The target is a SnoaL-like domain protein from an unclassified Amycolatopsis.

Target sequence: METVAEQFNARINAHDLTGLGRLMSDDHRFVDTGGNVVAGKRACLAAWSEFFVAFPEYRNVVDSVTTEGSRISITGHSICPGHPALEGPARWTAVISADELVAEWHVQQG

Starting nanobody, numbered sequentially along the chain: QVQLVETGGGLVQPGGSLRLSCTASGFTGKFLYMTWYRQAPGKQRELVAVILIENDDTNYTDSVRGRFTISRDNTKNMVYLQMNSLKPEDTAVYYCNVYWTESWGQGTQVTVSS

The two are predicted to dock like this:
């Protein structure tokens, strides 16, 4: 059975906004590699929608998954042909709410 | 308060060129990218071009690829859209933006007409 963090990543790779929204808490936050925060489910879905249109070949490749309490960390790398600034080793950390939704999705370069 | 000011629109004949400018102010921190959008009457706002701040890498919607060029001046927080080979279907109000803000400027009207 996939963790909810793995399900969230699978929705990113599928560019599935409806699926992402179902996995987000209402107060969901996205934290990018520079530490910038997009706060709120609506704003995060708008940001993903724009990103998917801008970079339709972007995907995350999972290498390993580690769970510690309410935090699930995924190590892997990103691929986006023709856009090397978006590629490379990465770590995604999901903070899971009591309702088993993703409250925070944090991206760090690995 | 994020503020976005678009300029450079106007009336131009098919095949002509325009250069749009956008000044972004009132924010702190780095953005992942900046964008140009357009909105024709009765249609949804659509993404036209994006520029990644880290290395100025760009992408475009298919309808403008090869005709439009997004660029920026990082010393002035400005982004530009060079529009060549304009067609009547490019007629729209053009907006710039940054990916995490939902603030929008007034836009600048581009009209391509004989």
């Amino acid at each position: 059975m996939e963790t909810v963090a793995e399900q969230f990543n699978a929705r990113i790779n599928a560019h599935d906004l409806t699926g992402l929204g179902r996995l987000m808490s209402d107060d969901h936050r996205f934290v990018d590699t520079g530490g910038n925060v997009v706060a709120g489910k609506r704003a995060c879905l708008a940001a993903w929608s724009e990103f998917f249109v801008a970079f339709p070949e972007y995907r995350n490749v999972v290498d390993s998954v580690t769970t510690e309490g309410s935090r699930i960390s995924i190590t892997g790398h990103s691929i986006c042909p023709g856009h090397p600034a978006l590629e490379g080793p990465a770590r995604w950390t999901a903070v899971i709410s009591a309702d088993e939704l993703v409250a925070e999705w944090h991206v760090q370069q690995g | 308060q994020v503020q976005l000011v678009e300029t450079g629109g106007g009336l131009v004949q098919p095949g002509g060129s325009l250069r749009l400018s956008c000044t972004a102010s009132g924010f702190t921190g780095k953005f992942l990218y900046m964008t140009w959008y357009r909105q024709a009457p009765g249609k949804q706002r659509e993404l036209v071009a994006v520029i990644l701040i880290e290395n100025d890498d760009t992408n475009y919607t298919d309808s403008v690829r090869g005709r439009f060029t997004i660029s920026r001046d990082n010393t002035k927080n400005m982004v530009y859209l060079q529009m060549n080979s304009l067609k009547p279907e490019d007629t729209a109000v053009y907006y710039c933006n940054v990916y995490w803000t939902e603030s929008w400027g007034q836009g600048t009207q581009v009209t391509v007409s004989s």

All structures and outcomes here are computed predictions, untested by experiment.

What does V50->F + N59->V do, given that binder V50 rests on target A54 and F55, while binder N59 touches target H83 and hydrogen-bonds to the A54 backbone? The pair is strongly disfavored by the calculation. No reliable pose emerges, so contacts cannot explain why.

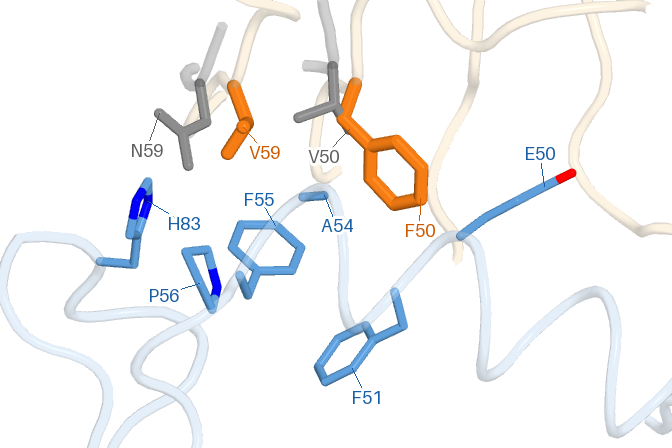
V50->F + N59->V near target A54, F55 and H83, with old side chains gray, new ones orange and target residues blue. Dashes in these pictures mark polar contacts in a single prediction; the text goes by what most predictions agree on, which may be fewer bonds.

How does Y99->A fare, when binder Y99 in CDR3 hydrogen-bonds to target D32? It outperforms the start in silico and is kept. The alanine only grazes target E50, but binder L32 gains target L86, and binder W100 gains target F30 and a hydrogen bond to the A47 backbone. Removing one ring may let its neighbor settle in.

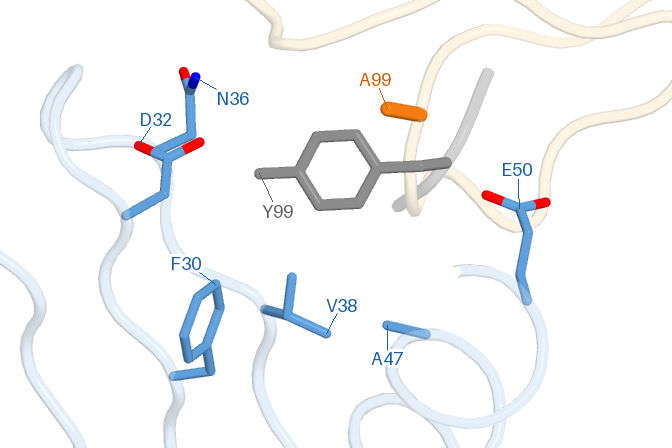
Y99->A with target F30, D32, A47 and E50.

Binder W100 now lies against target F30, V38, A47 and F51, while binder T101 has no steady partner, so what follows from W100->Y + T101->S? The modelled interaction gets stronger, and both mutations carry forward. Y100 packs against target F30, D32, N36, V38 and A47, trading the backbone hydrogen bond for one to D32. S101 makes no lasting contact, so tyrosine is the likelier contributor, though this trial does not isolate it.

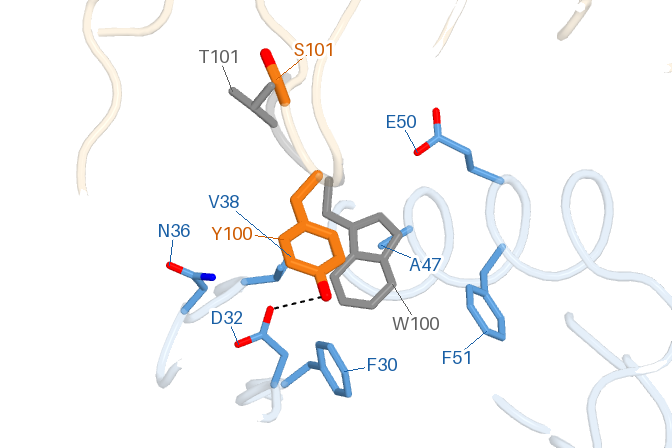
W100->Y + T101->S with target F30, D32, N36, V38 and A47.

Does T35->S matter, when binder T35 only brushes target E50? It underperforms the best design so far in silico. Serine has no steady contact, and binder L32 gains target F51, changes that do not readily explain the decline.

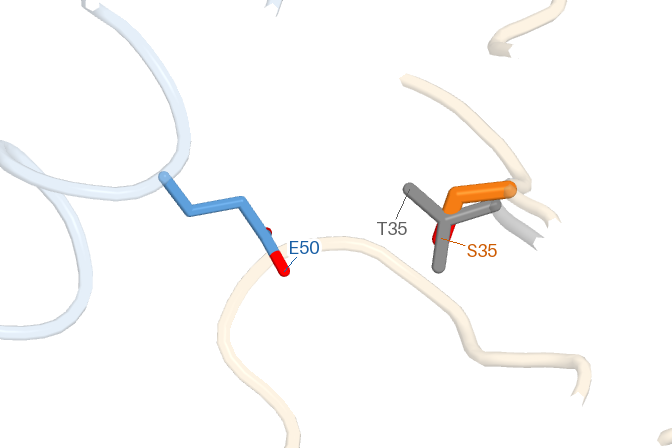
T35->S beside target E50.

What about D57->N + N59->K, where both binder residues touch target H83, D57 hydrogen-bonding to it and N59 to the target's A54 backbone? This is expected to be a much weaker binder. Both hydrogen bonds survive, but N57 no longer packs against target H83, and binder V50 loses target A54 as K59 leans on it. Altered packing or the more positive charge could be responsible.

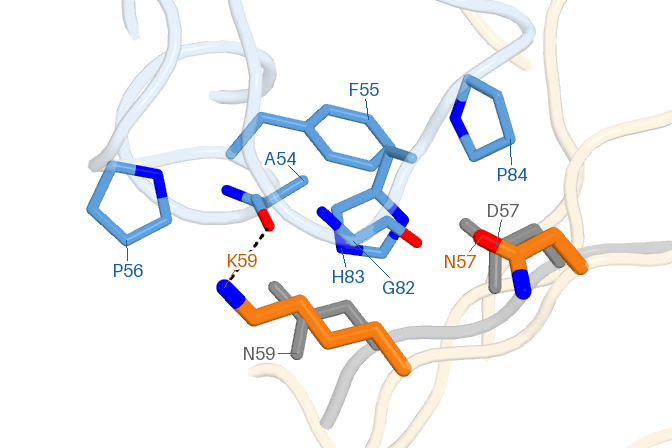
D57->N + N59->K with target A54, F55 and H83.

Binder F31 skims target N36, so what does adding a hydroxyl through F31->Y do? The modelled interaction is essentially unchanged, and the mutation is not kept. Tyrosine makes the same glancing contact.

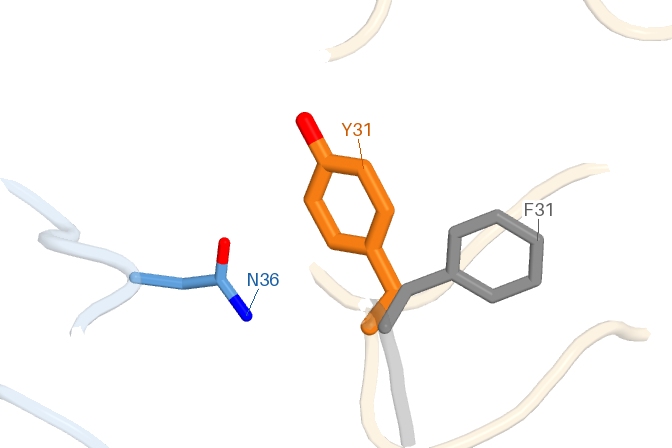
F31->Y beside target N36.

And if F31->N replaces that ring near target N36 with a small amide? The calculation shows no real preference, and F31 stays. Asparagine has no steady partner, suggesting that this side chain contributes little to the interface.

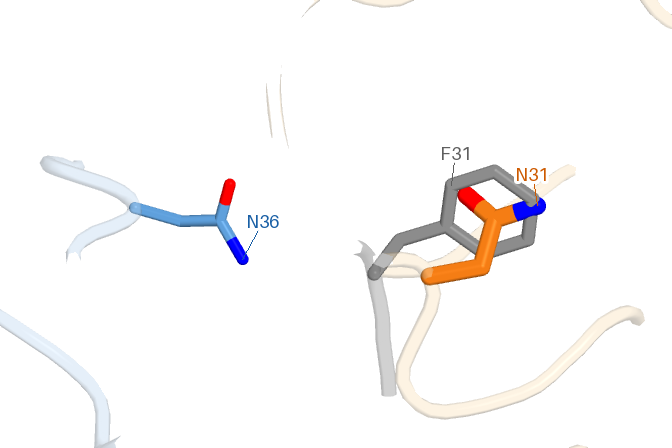
F31->N beside target N36.

How does E54->I + Y100->K fare, with binder E54 resting on target A85 and binder Y100 bonded to target D32 beside F30 and V38? It underperforms badly in silico. The model finds no dependable pose. Lysine could in principle pair with aspartate, but may be a poor substitute for a flat ring, and its effect cannot be separated from the isoleucine's.

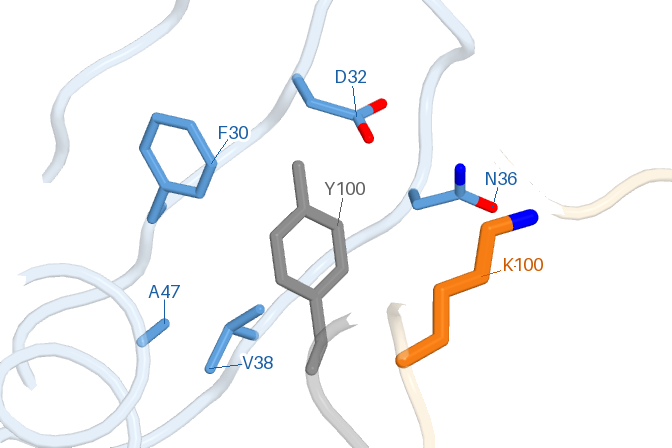
Y100->K, with the variant laid onto the earlier pose, near target F30, D32 and V38.

What comes of N55->S + Y100->F, when binder N55 grazes target P84 and A85, and binder Y100 hydrogen-bonds to target D32? The modelled interaction gets much weaker. S55 still brushes target A85. F100 keeps target V38 and A47 and gains a backbone hydrogen bond to E50, but loses F30, D32 and N36. The tyrosine hydroxyl probably anchors the ring, although the serine may share the blame.

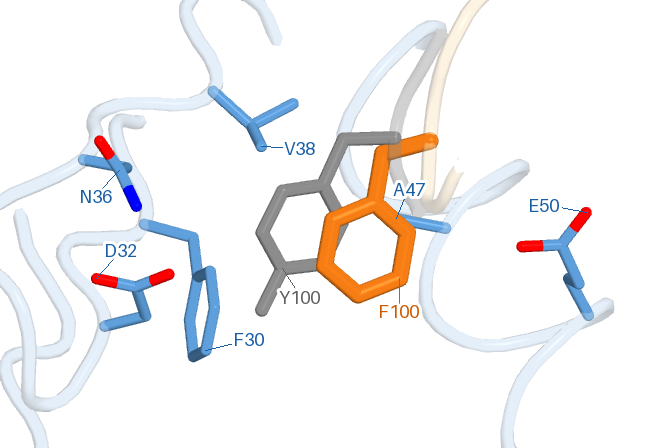
Y100->F with target F30, D32, V38, A47 and E50.

Binder Y33 and D57 pack and hydrogen-bond with target E50 and H83, respectively, so what happens with Y33->T + D57->A? The calculation strongly disfavors it. T33 keeps its hydrogen bond, while A57 merely skims target F55 and A85. The pose shifts, bringing binder E54 near target D32. Lost contacts and repulsion between these acids may both contribute.

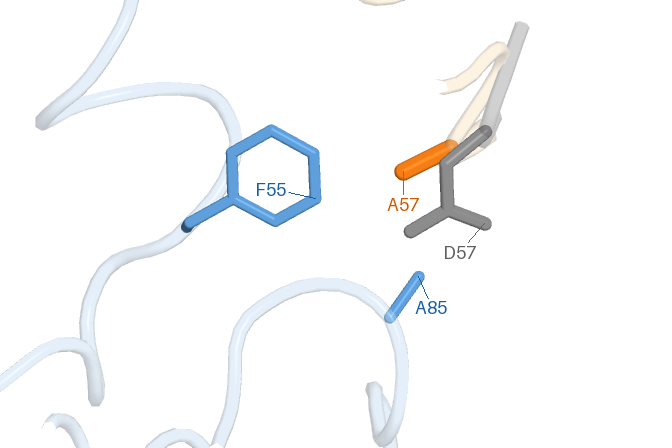
D57->A near target F55 and A85, with the old binder laid onto the new pose.

What does Y100->G alone do, where the binder's ring spans target F30, D32, N36, V38 and A47? A far weaker binder is expected. Glycine only grazes target A43, A46 and A47, and the nanobody shifts, putting its L32 on the vacated patch and breaking its K30 backbone bond to target N36. The tyrosine apparently helps hold the whole pose.

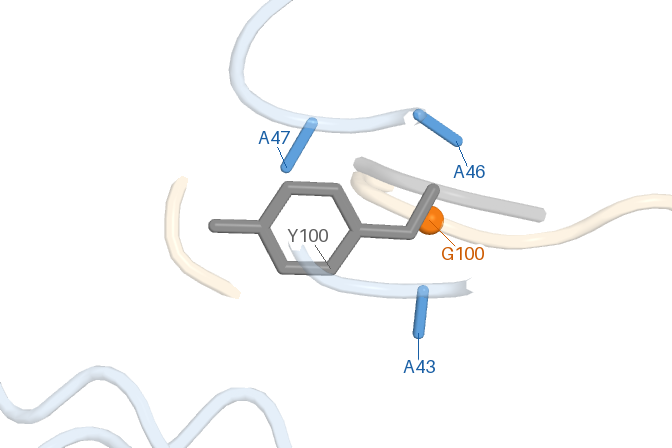
Y100->G near target A43, A46 and A47, with the old binder laid onto the new pose.

How does L52->M + D57->T compare, given that binder L52 sits against target F55 and L86, and binder D57 bonds to target H83? It underperforms by a wide margin in silico. M52 retains only target F55, and T57 touches target F55, H83 and L86 without a hydrogen bond. Binder Y100 also loses target D32, suggesting that changes in CDR2 can unsettle CDR3.

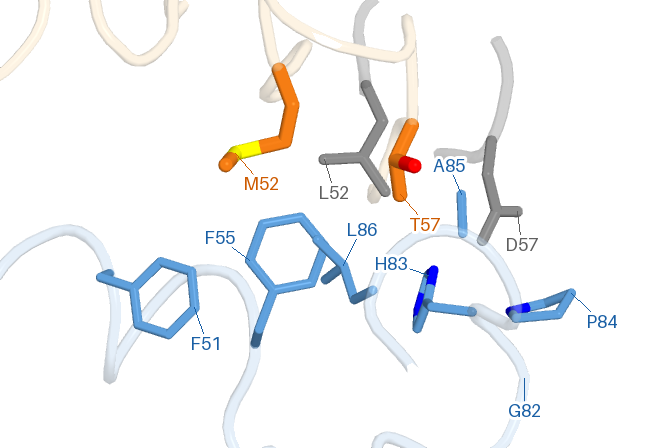
L52->M + D57->T with target F55, H83 and L86.

What if L52->F + E54->L changes both the binder leucine on target F55 and L86 and the glutamate on target A85? The pair is heavily disfavored by the calculation. With no trustworthy pose, the contacts offer no explanation.

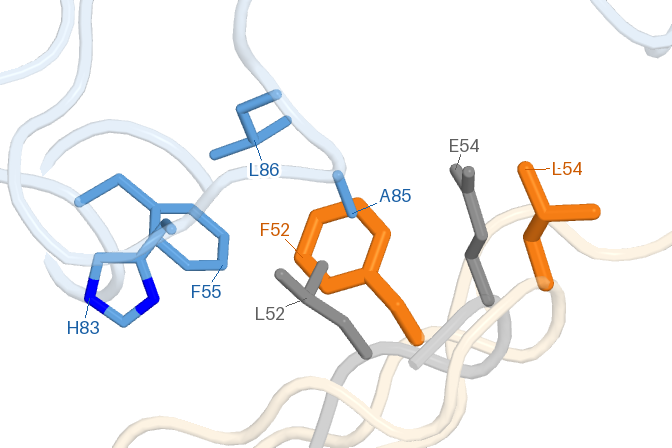
L52->F + E54->L with target F55, A85 and L86.

Binder K30 bonds through its backbone to target N36, and binder Y100 covers the patch around target D32, so how does K30->G + Y100->G fare? The modelled interaction becomes far weaker. G30 keeps the backbone bond, but G100 only brushes target A43 and A47, and the pose shifts. This resembles Y100->G alone, so losing the tyrosine is probably explanation enough.

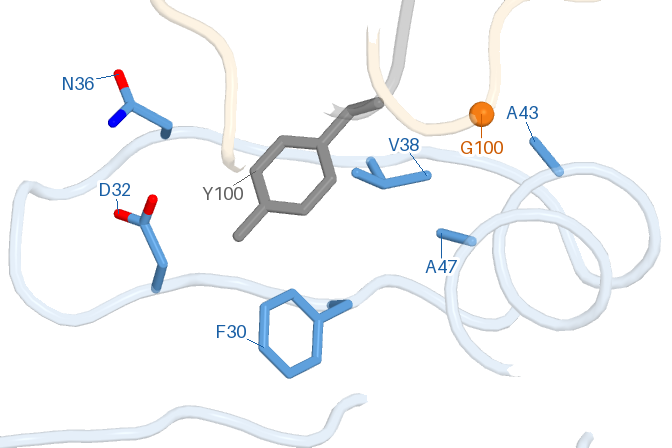
Y100->G with target F30, D32, V38, A43 and A47.

What does L52->F do by itself, at the binder's contact with target F55 and L86? It greatly underperforms the best design so far in silico. The ring keeps both partners and adds target A85, but binder V50 loses target A54 and binder Y100 loses target N36. Extra bulk here may pry other contacts apart.

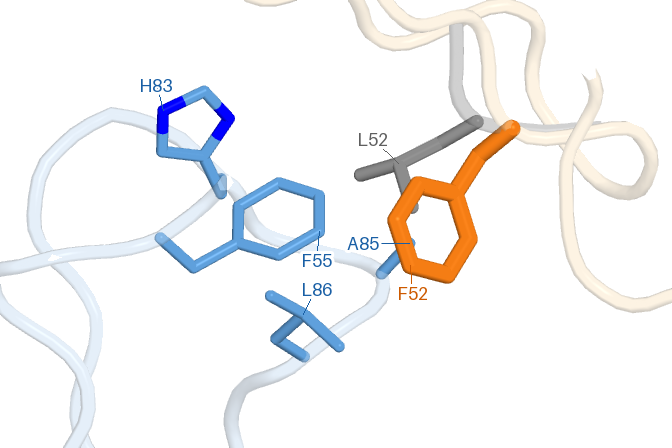
L52->F with target F55, A85 and L86.

Does K30->H make a difference, where the binder's backbone bonds to target N36? The two designs are about level in silico, and K30 stays. Histidine keeps the bond, as is reasonable for a contact made by the main chain.

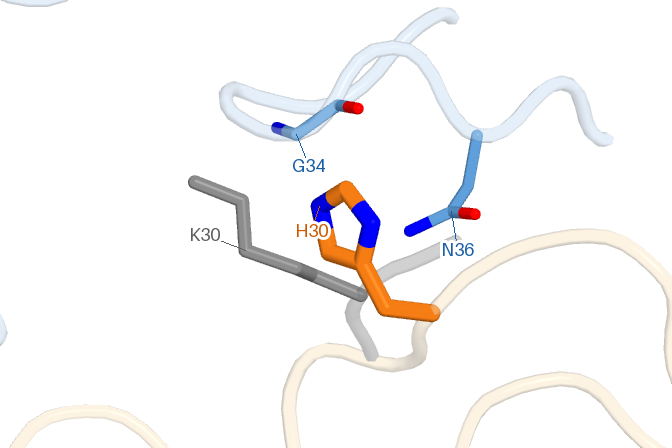
K30->H with target G34 and N36.

What results from N55->D + D57->S, when binder N55 skims target P84 and A85, and binder D57 packs and bonds with target H83? This is expected to be a stronger binder, and both mutations are kept. D55 rests on target A85 and hydrogen-bonds to its backbone, while S57 preserves both interactions with target H83. Binder Y33 gains target F55, and target H83 gains binder L52 while losing binder N59. The loop may fit more closely, though neither mutation can be credited alone.

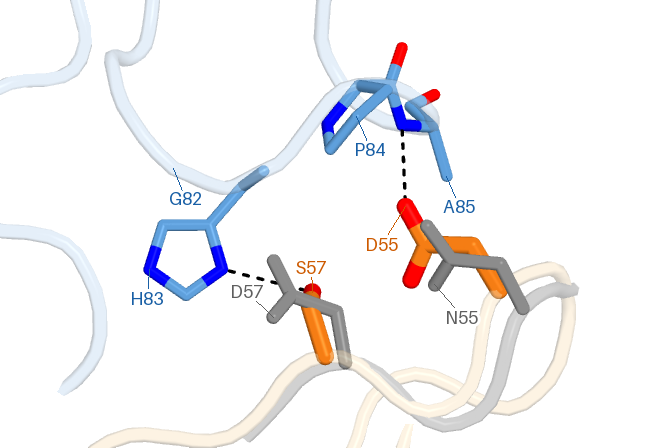
N55->D + D57->S with target H83, P84 and A85.

The best design overall carries N55->D + D57->S + Y99->A + W100->Y + T101->S. It far outperforms the start in silico, and its interface is confidently predicted.

Final sequence: QVQLVETGGGLVQPGGSLRLSCTASGFTGKFLYMTWYRQAPGKQRELVAVILIEDDSTNYTDSVRGRFTISRDNTKNMVYLQMNSLKPEDTAVYYCNVAYSESWGQGTQVTVSS

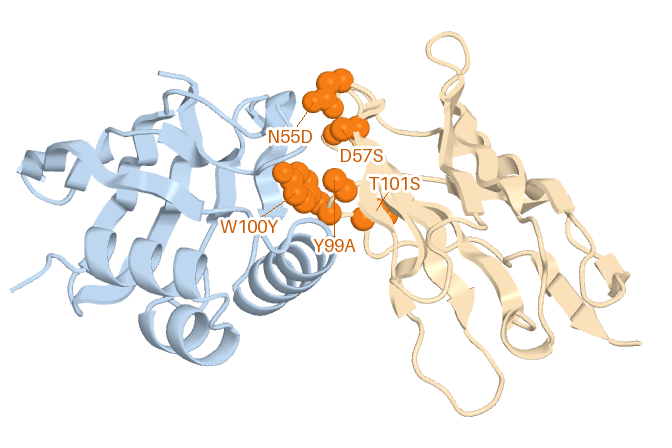
The final complex, with the target pale blue, the binder pale orange and side chains that differ from the start as orange spheres.

The predictions favor tyrosine at binder position 100, offering a ring to target F30 and V38 and a hydrogen bond to D32, with a small residue at binder position 99. In CDR2, they favor leucine at 52 against target F55, H83 and L86, aspartate at 55 beside target A85, and a small polar residue at 57 that both packs and hydrogen-bonds with target H83.

The favored design also retains hydrogen bonds from binder Y33 and Y37 to target E50 and from binder N59 to the target's A54 backbone, hydrophobic contacts from binder L47 and V50 around target A54, and a salt bridge from binder E102 to target R42, though none is tested alone. Binder positions 30 and 31 tolerate the single substitutions tried.

The calculations argue against stripping the side chain from binder position 100, enlarging L52 to phenylalanine or trimming T35 to serine. Hydrophobic replacements for binder E54, and valine or lysine at 59, are also disfavored, but that evidence comes only from paired mutations.